# Designing a minibinder for an Actinokineospora acetyltransferase

A tryptophan, set in a loop between a serine and an arginine, is the most distinctive residue of this site on a GNAT family acetyltransferase from Actinokineospora. Nearby lie a methionine and a mix of acidic and basic side chains. Every structure and binding effect described here is computed, and none has been measured.

Target sequence: MTDYSSLEMRVAVPGELNIVLDLMGEAASWLKSIGVDQWQGPFRVERIADGIAAGRVWFAEGKRGVDREVVGTITVDEFADMDFWTEADDLDSALYVHRMAVRREDAGRGIGAFMLEWAAKLGRDHGKSRLRLDANRDNTSLQRYYQRLGWQHVRTVYRSWRPSGALFELPLGPRGS

Starting binder, 78 residues: SEVREKFAKMQLVRKRMLELADDDDMRAHIEAMYERLKSKYEAAMASGGKDEELRKKFEKSAKLFLRAYMQILDRSYQ

Here is the predicted structure of the unmutated complex.
Amino acid sequence: MTDYSSLEMRVAVPGELNIVLDLMGEAASWLKSIGVDQWQGPFRVERIADGIAAGRVWFAEGKRGVDREVVGTITVDEFADMDFWTEADDLDSALYVHRMAVRREDAGRGIGAFMLEWAAKLGRDHGKSRLRLDANRDNTSLQRYYQRLGWQHVRTVYRSWRPSGALFELPLGPRGS
Amino acid sequence: SEVREKFAKMQLVRKRMLELADDDDMRAHIEAMYERLKSKYEAAMASGGKDEELRKKFEKSAKLFLRAYMQILDRSYQ
Repeated sequence: MTDYSSLEMRVAVPGELNIVLDLMGEAASWLKSIGVDQWQGPFRVERIADGIAAGRVWFAEGKRGVDREVVGTITVDEFADMDFWTEADDLDSALYVHRMAVRREDAGRGIGAFMLEWAAKLGRDHGKSRLRLDANRDNTSLQRYYQRLGWQHVRTVYRSWRPSGALFELPLGPRGS
Repeated sequence: SEVREKFAKMQLVRKRMLELADDDDMRAHIEAMYERLKSKYEAAMASGGKDEELRKKFEKSAKLFLRAYMQILDRSYQ
């Protein structure tokens, strides 16, 4: 039984690509089972591997007995998706969250909120005034989840080649808050 | 000038992006980004290259336009 009161964040290292792909694949299968068209195309393995090598990919870990188990993944970087964000959005004011997934057997335990709060701290430590993400346009449950966590809907952008496009941001407080 | 030379390169990038576009929605998005870049180019050139802030705005817009091109390439070669 994983102890969710002891969650810690750890940077992914080269050689751990399979852990990321397994978490995303599990999430994609679950999304398919509930009729949500998210992550149903092939994953960008090389881009994910590059992200690991660059230190952008992180794991949430919990304790299981004497061992630690990866229970989620999140990628955080400074790259705004140009399909959705423009120069008018003050792109440098934010960190961007990508490819957040929680292990399905560990879902509903606050792991997503933990990773997003960790990302918020990272953003404050880097002098950013907000976090940003883009969510699947048709996944209203996910969009409401972000809103319950205090994220603000900025706008929804339709792109015929992208199922994402519901844009959200989380205002960040002063560093050291 | 450096501004003129860079804009000429961005015109070639635009052509390549349009060749890679899947549909009219994507082409319209590419054109909208290009028009924002072109507007910054024209402002910089109207100042005769003397306004450093207009030049910096053009340079930043060109960087973002090139980033959008790299995104299209990544998607096309998954």

The binder faces the site with its second and third helices. From helix 2, D25, M26 and H29 gather around the target's W161. From helix 3, L64, R67 and A68 lie against the target's M82, while D74 and R75 meet its R44. Each design below makes two substitutions in the running best, initially this starting binder.

Design 1. M26E with S76V scores far below the starting binder. The binder's M26 lay against the target's W161, whereas S76, in helix 3, had no steady contact. The variant cannot be placed reliably, so its contacts are unknown. A charged glutamate may be a poor neighbour for the tryptophan ring, but the valine could also be responsible.

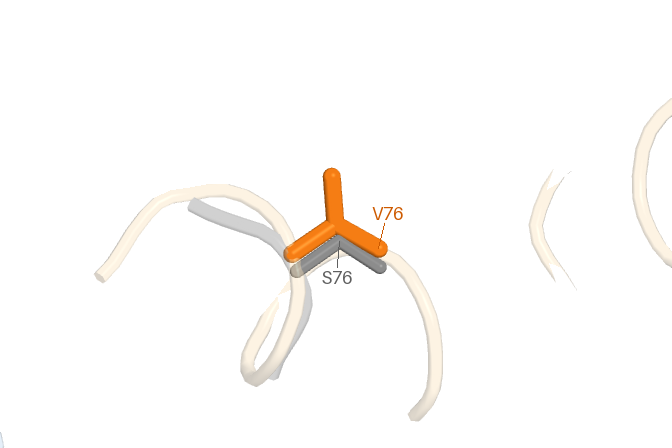
S76V on the earlier design's pose, with the old side chain gray and the new one orange; target residues, blue in these close-ups, are too distant to appear. Throughout, dashed lines are the polar contacts of just the one model drawn; a bond that most other predictions lack is treated as absent in the text.

Design 2. With L64F and R75Q, the design is expected to be a much weaker binder. In helix 3, L64 rested against the target's M82, E87 and L91, and R75 against its R44 and W161. Again no trustworthy pose emerges. Either the bulkier ring or the loss of the long, positive arginine could be the cause.

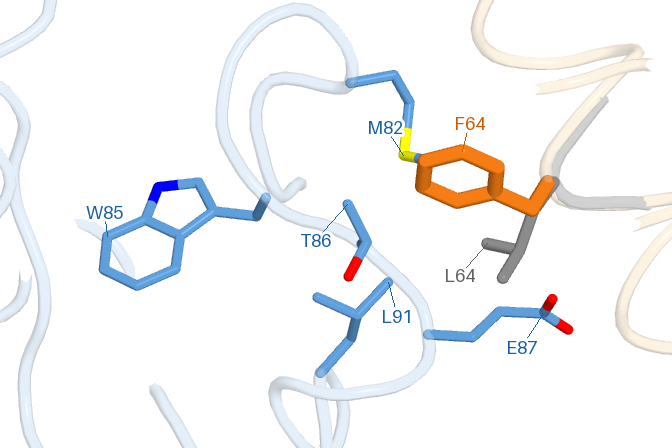
L64F on the earlier design's pose, with target residues M82, W85, T86, E87 and L91.

Design 3. D22A and R36N together score far above the starting binder. Loop position 22 has no steady target contact before or after. In helix 2, R36 only grazed the target's T86, while the shorter N36 hydrogen-bonds to its E87. The binder's R75 also gains a salt bridge to the target's D81 and contact with R162. These additions plausibly help, though neither substitution is tested alone. Both carry forward into the running best.

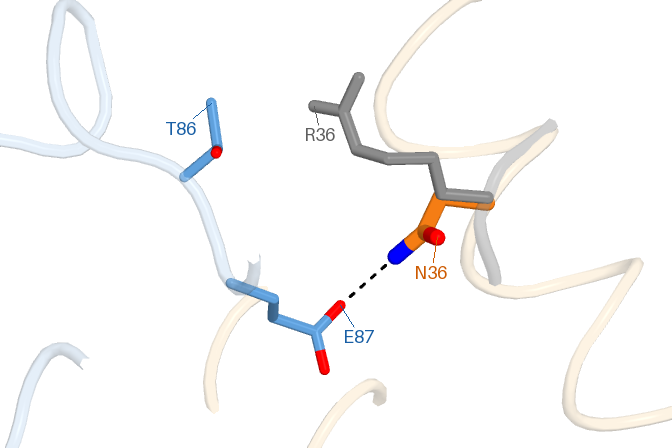
R36N with target residues T86 and E87.

Design 4. Combining M26Q with Y77N gives what is expected to be a stronger binder. Q26 lies against the target's W161 as methionine did, and position 77, in helix 3, makes no steady contact in either form. The binder's D25 loses a hydrogen bond to the target's S160 backbone, and D74 loses its salt bridge to R47. The contacts do not explain the gain. This becomes the running best.

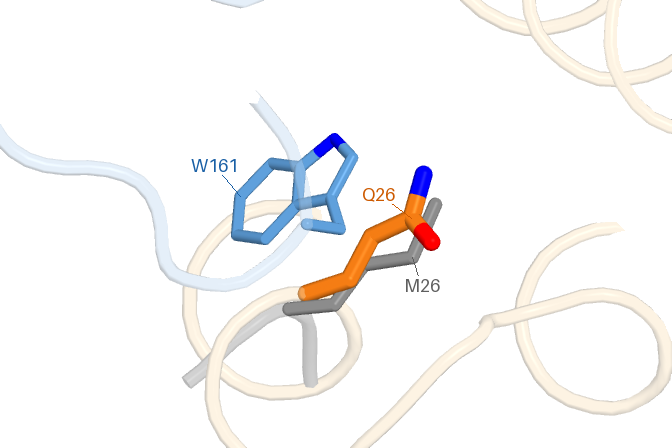
M26Q with the target's W161.

Design 5. The pair D23E and Q71R scores far below the running best. The binder's D23, in a loop, hydrogen-bonded to the target's S160, which the longer glutamate merely brushes. Q71 hydrogen-bonded to the target's D81, D83 and M82 backbone. R71 trades these for a salt bridge to D81 and sits near the like-charged R162, while the binder's L64 loses touch with E87 and L91. One new charge pair seems poor payment for several hydrogen bonds.

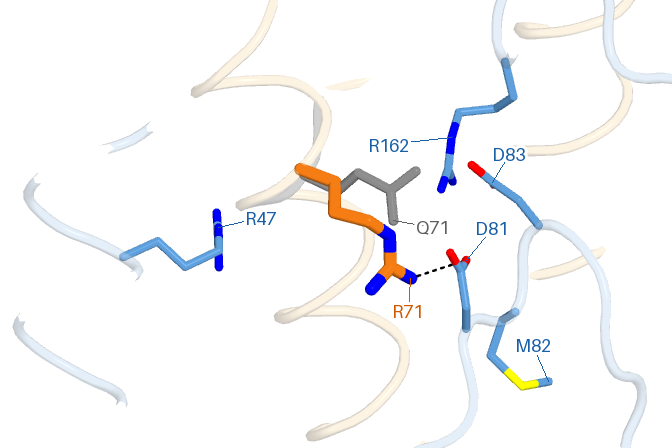
Q71R, with the old binder laid onto the new pose, among target residues R47, D81, M82, D83 and R162.

Design 6. D74L plus Q78E is expected to make a much weaker binder. L74 still touches the target's R47 but cannot form the salt bridge that aspartate made with R44. At the binder's tail, Q78 rested on the target's P42, whereas E78 only skims Q40, F43 and R44. Removing an acid from beside two arginines is a plausible cost, though the tail may contribute.

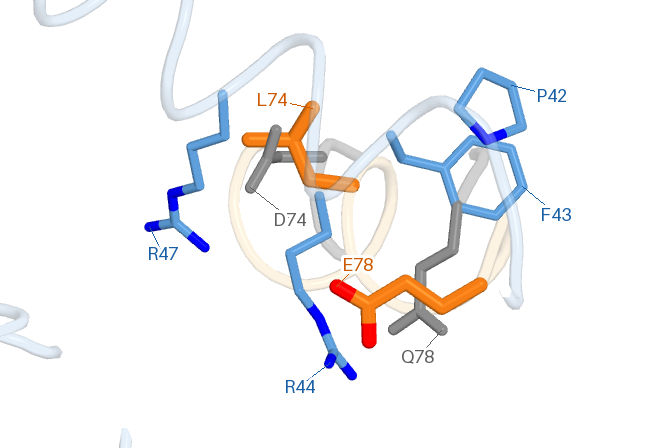
Q78E and D74L with target residues P42, F43, R44 and R47.

Design 7. R67L and M70K, both in helix 3, score above the running best. R67 touched the target's M82, and L67 reaches both M82 and F79, a hydrophobic pair that should suit leucine. M70 had no steady contact, and K70 lies near the target's R47, an unpromising meeting of like charges. The binder's Q71 exchanges hydrogen bonds to D81 and D83 for one to the A80 backbone, and D74 loses its bridge to R44, pairing now with R47. Leucine is the likelier source of the gain, but it is not isolated. Both substitutions are kept.

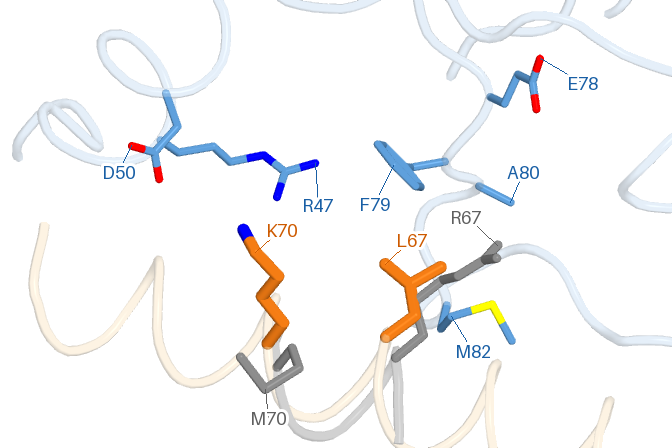
R67L and M70K with target residues including R47, F79, A80 and M82.

Design 8. With L64N and D74E, the design scores about level with the running best, which stays. N64 keeps contact with the target's M82, gives up L91 and hydrogen-bonds to E87, perhaps an even exchange. E74 preserves the salt bridge to the target's R47, while the binder's Q78 loses contact with P42.

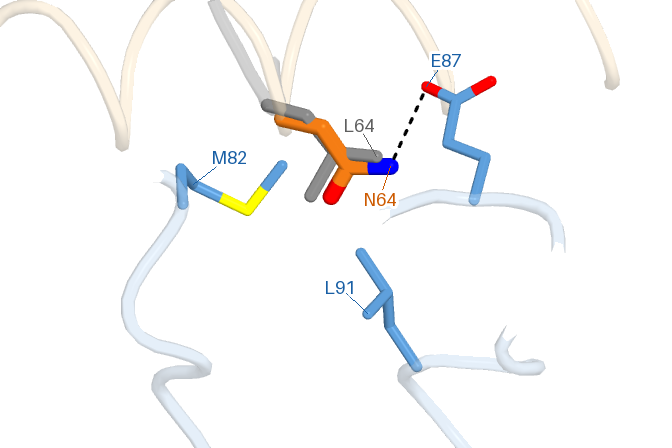
L64N with target residues M82, E87 and L91.

Design 9. A much weaker binder is expected from L67I with R75M. I67 keeps contact with the target's F79 but loses M82. M75 still lies along the target's R44 and R162 and removes the like-charge crowding there, but it forfeits the salt bridge to D81. As in design 2, replacing R75 accompanies a large drop, suggesting that the arginine matters, although isoleucine may share the blame.

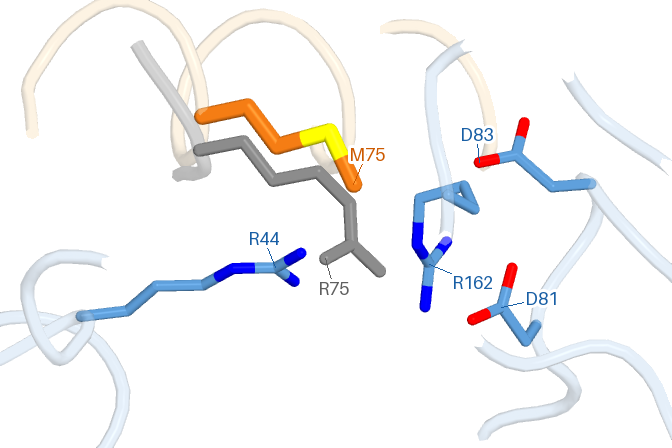
R75M with target residues R44, D81, D83 and R162.

Design 10. Q26L with L64I scores far below the running best. L26 still meets the target's W161, and I64 still meets its M82, E87 and L91. Only the contact between the binder's Q78 and the target's P42 disappears, as it did without penalty in design 8. The contacts leave this drop unexplained.

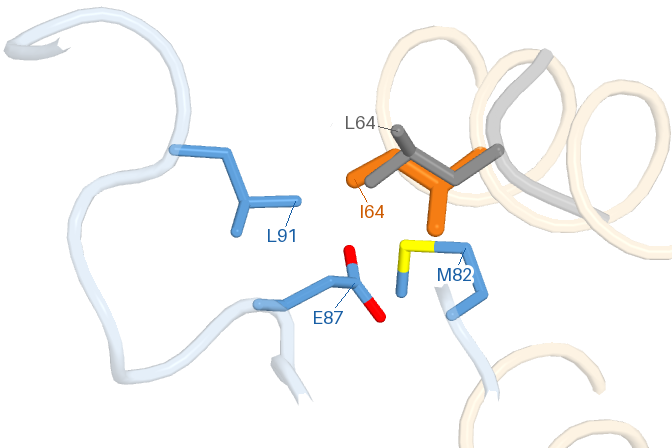
L64I with target residues M82, E87 and L91.

Design 11. L64N, now paired with I72L, scores about the same as the running best and is not kept. Asparagine again touches the target's M82 and hydrogen-bonds to E87, while position 72, in helix 3, has no steady contact either way. This second level result suggests that position 64 need not be hydrophobic.

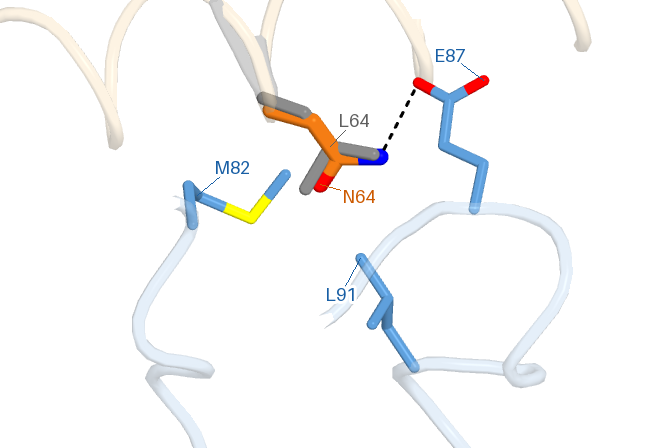
L64N with the target's M82, E87 and L91.

Design 12. Given S61R and D74E, the design is expected to be a far weaker binder. In helix 3, S61 hydrogen-bonded to the target's E87, and R61 forms salt bridges to both E87 and D92. However, E74 leaves R47 for contact with R44, and the binder's D25 loses its hold on S160 and W161, despite new contacts elsewhere on helix 2. Since D74E was tolerated in design 8, the large arginine may be shifting the binder.

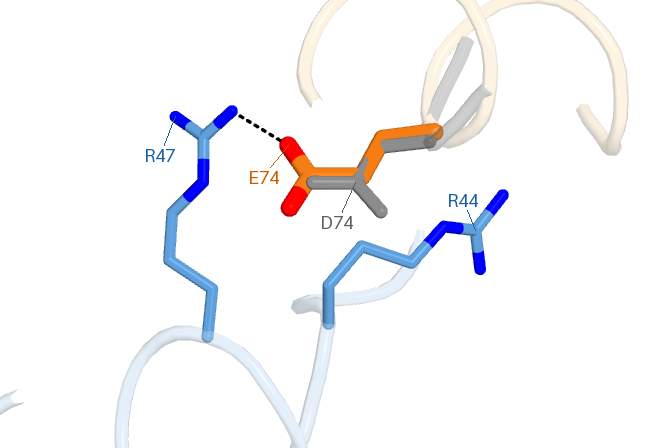
D74E, with the old binder laid onto the new pose, beside target residues R44 and R47.

Design 13. A22S and L64F score roughly even with the running best, which stands. Like alanine in the running best, S22 only grazes the target's W161, and F64 retains leucine's contacts with M82, E87 and L91. The ring is tolerated here, pointing to R75Q as the likelier problem in design 2, though the surrounding sequence has changed.

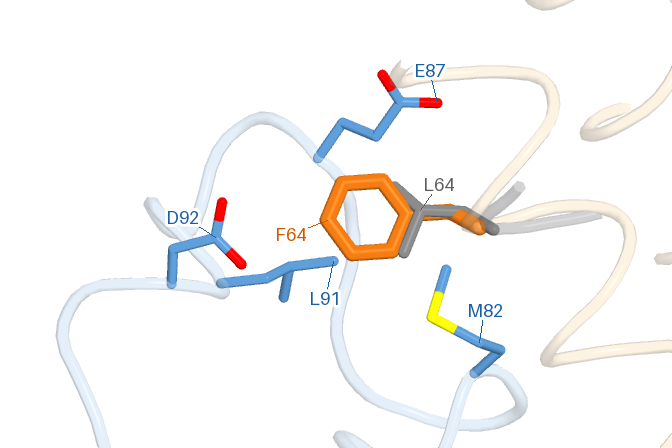
L64F with target residues M82, E87, L91 and D92.

Design 14. Q26E with N77Y scores far below the running best. E26 keeps contact with the target's W161 but brings a negative charge near its D83. Y77 only brushes the target's R44 and E46, much as asparagine brushed E46. The binder's R75 also loses its salt bridge to D81. Repulsion from D83 may contribute, though the tyrosine cannot be excluded.

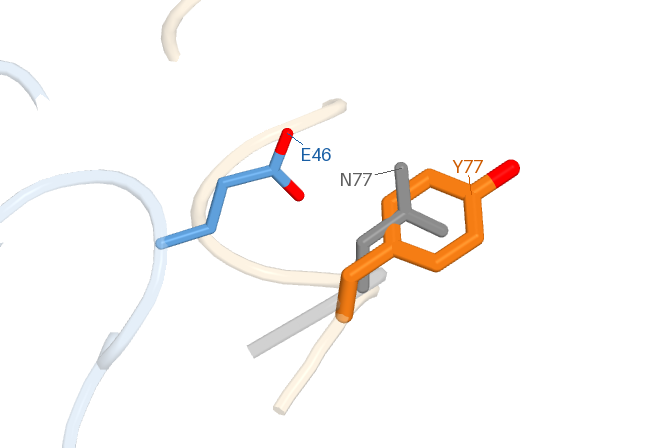
N77Y with the target's E46.

Design 15. Q26E with S76V is expected to be a much weaker binder. Q26 lay against the target's W161 and S76 had no steady contact, but the variant yields no dependable pose. All three designs with E26 fall sharply, which implicates the glutamate, although two also share V76.

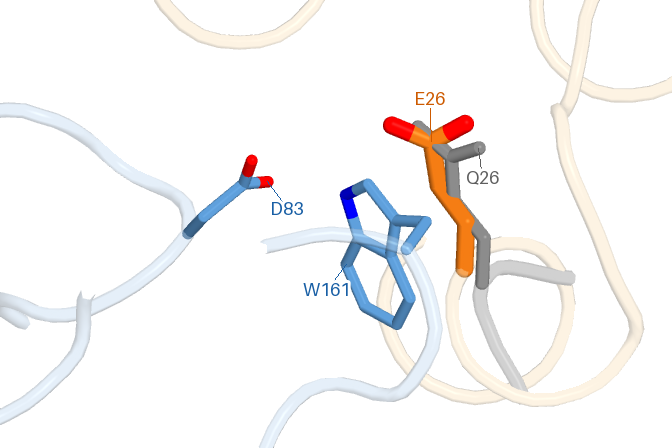
Q26E on the earlier design's pose, with target residues D83 and W161.

The best overall is design 7, carrying D22A, M26Q, R36N, R67L, M70K and Y77N. It scores far above the starting binder, with a confidently predicted interface.

Final sequence: SEVREKFAKMQLVRKRMLELAADDDQRAHIEAMYENLKSKYEAAMASGGKDEELRKKFEKSAKLFLLAYKQILDRSNQ

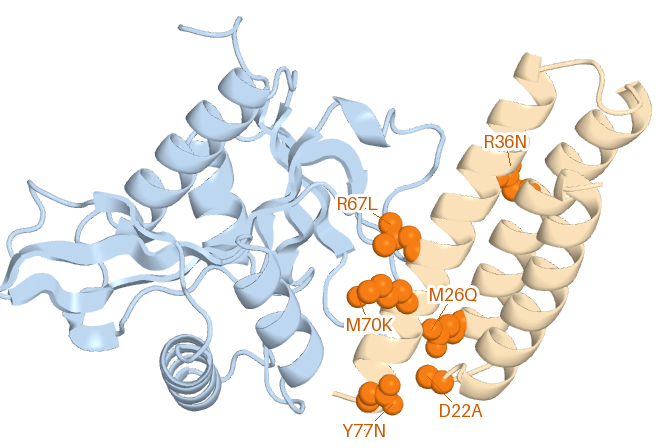
The final complex, with the target pale blue, the binder pale orange and the side chains that differ from the start as orange spheres.

The predictions favor a binder that holds the target's S160 and W161 with D23, D25, H29 and an uncharged residue at 26, where glutamine or methionine serves. Over the target's F79 and M82, they favor leucine at binder position 67, while nearby position 64 accepts leucine, asparagine or phenylalanine. The target's E87 and D92 are met by small hydrogen-bonding residues at 36 and 61 and lysines at 40 and 60. Further along helix 3, the preferred pattern is glutamine at 71 for the target's backbone, an acid at 74 for R47 and arginine at 75 for D81.

Because substitutions came in pairs, the cautions are inferences. The predictions argue against glutamate at 26, arginine at 61 or 71, and removing the charge at 74 or 75. Even conservative changes, such as D23E, L64I and L67I, appear in designs that score far lower.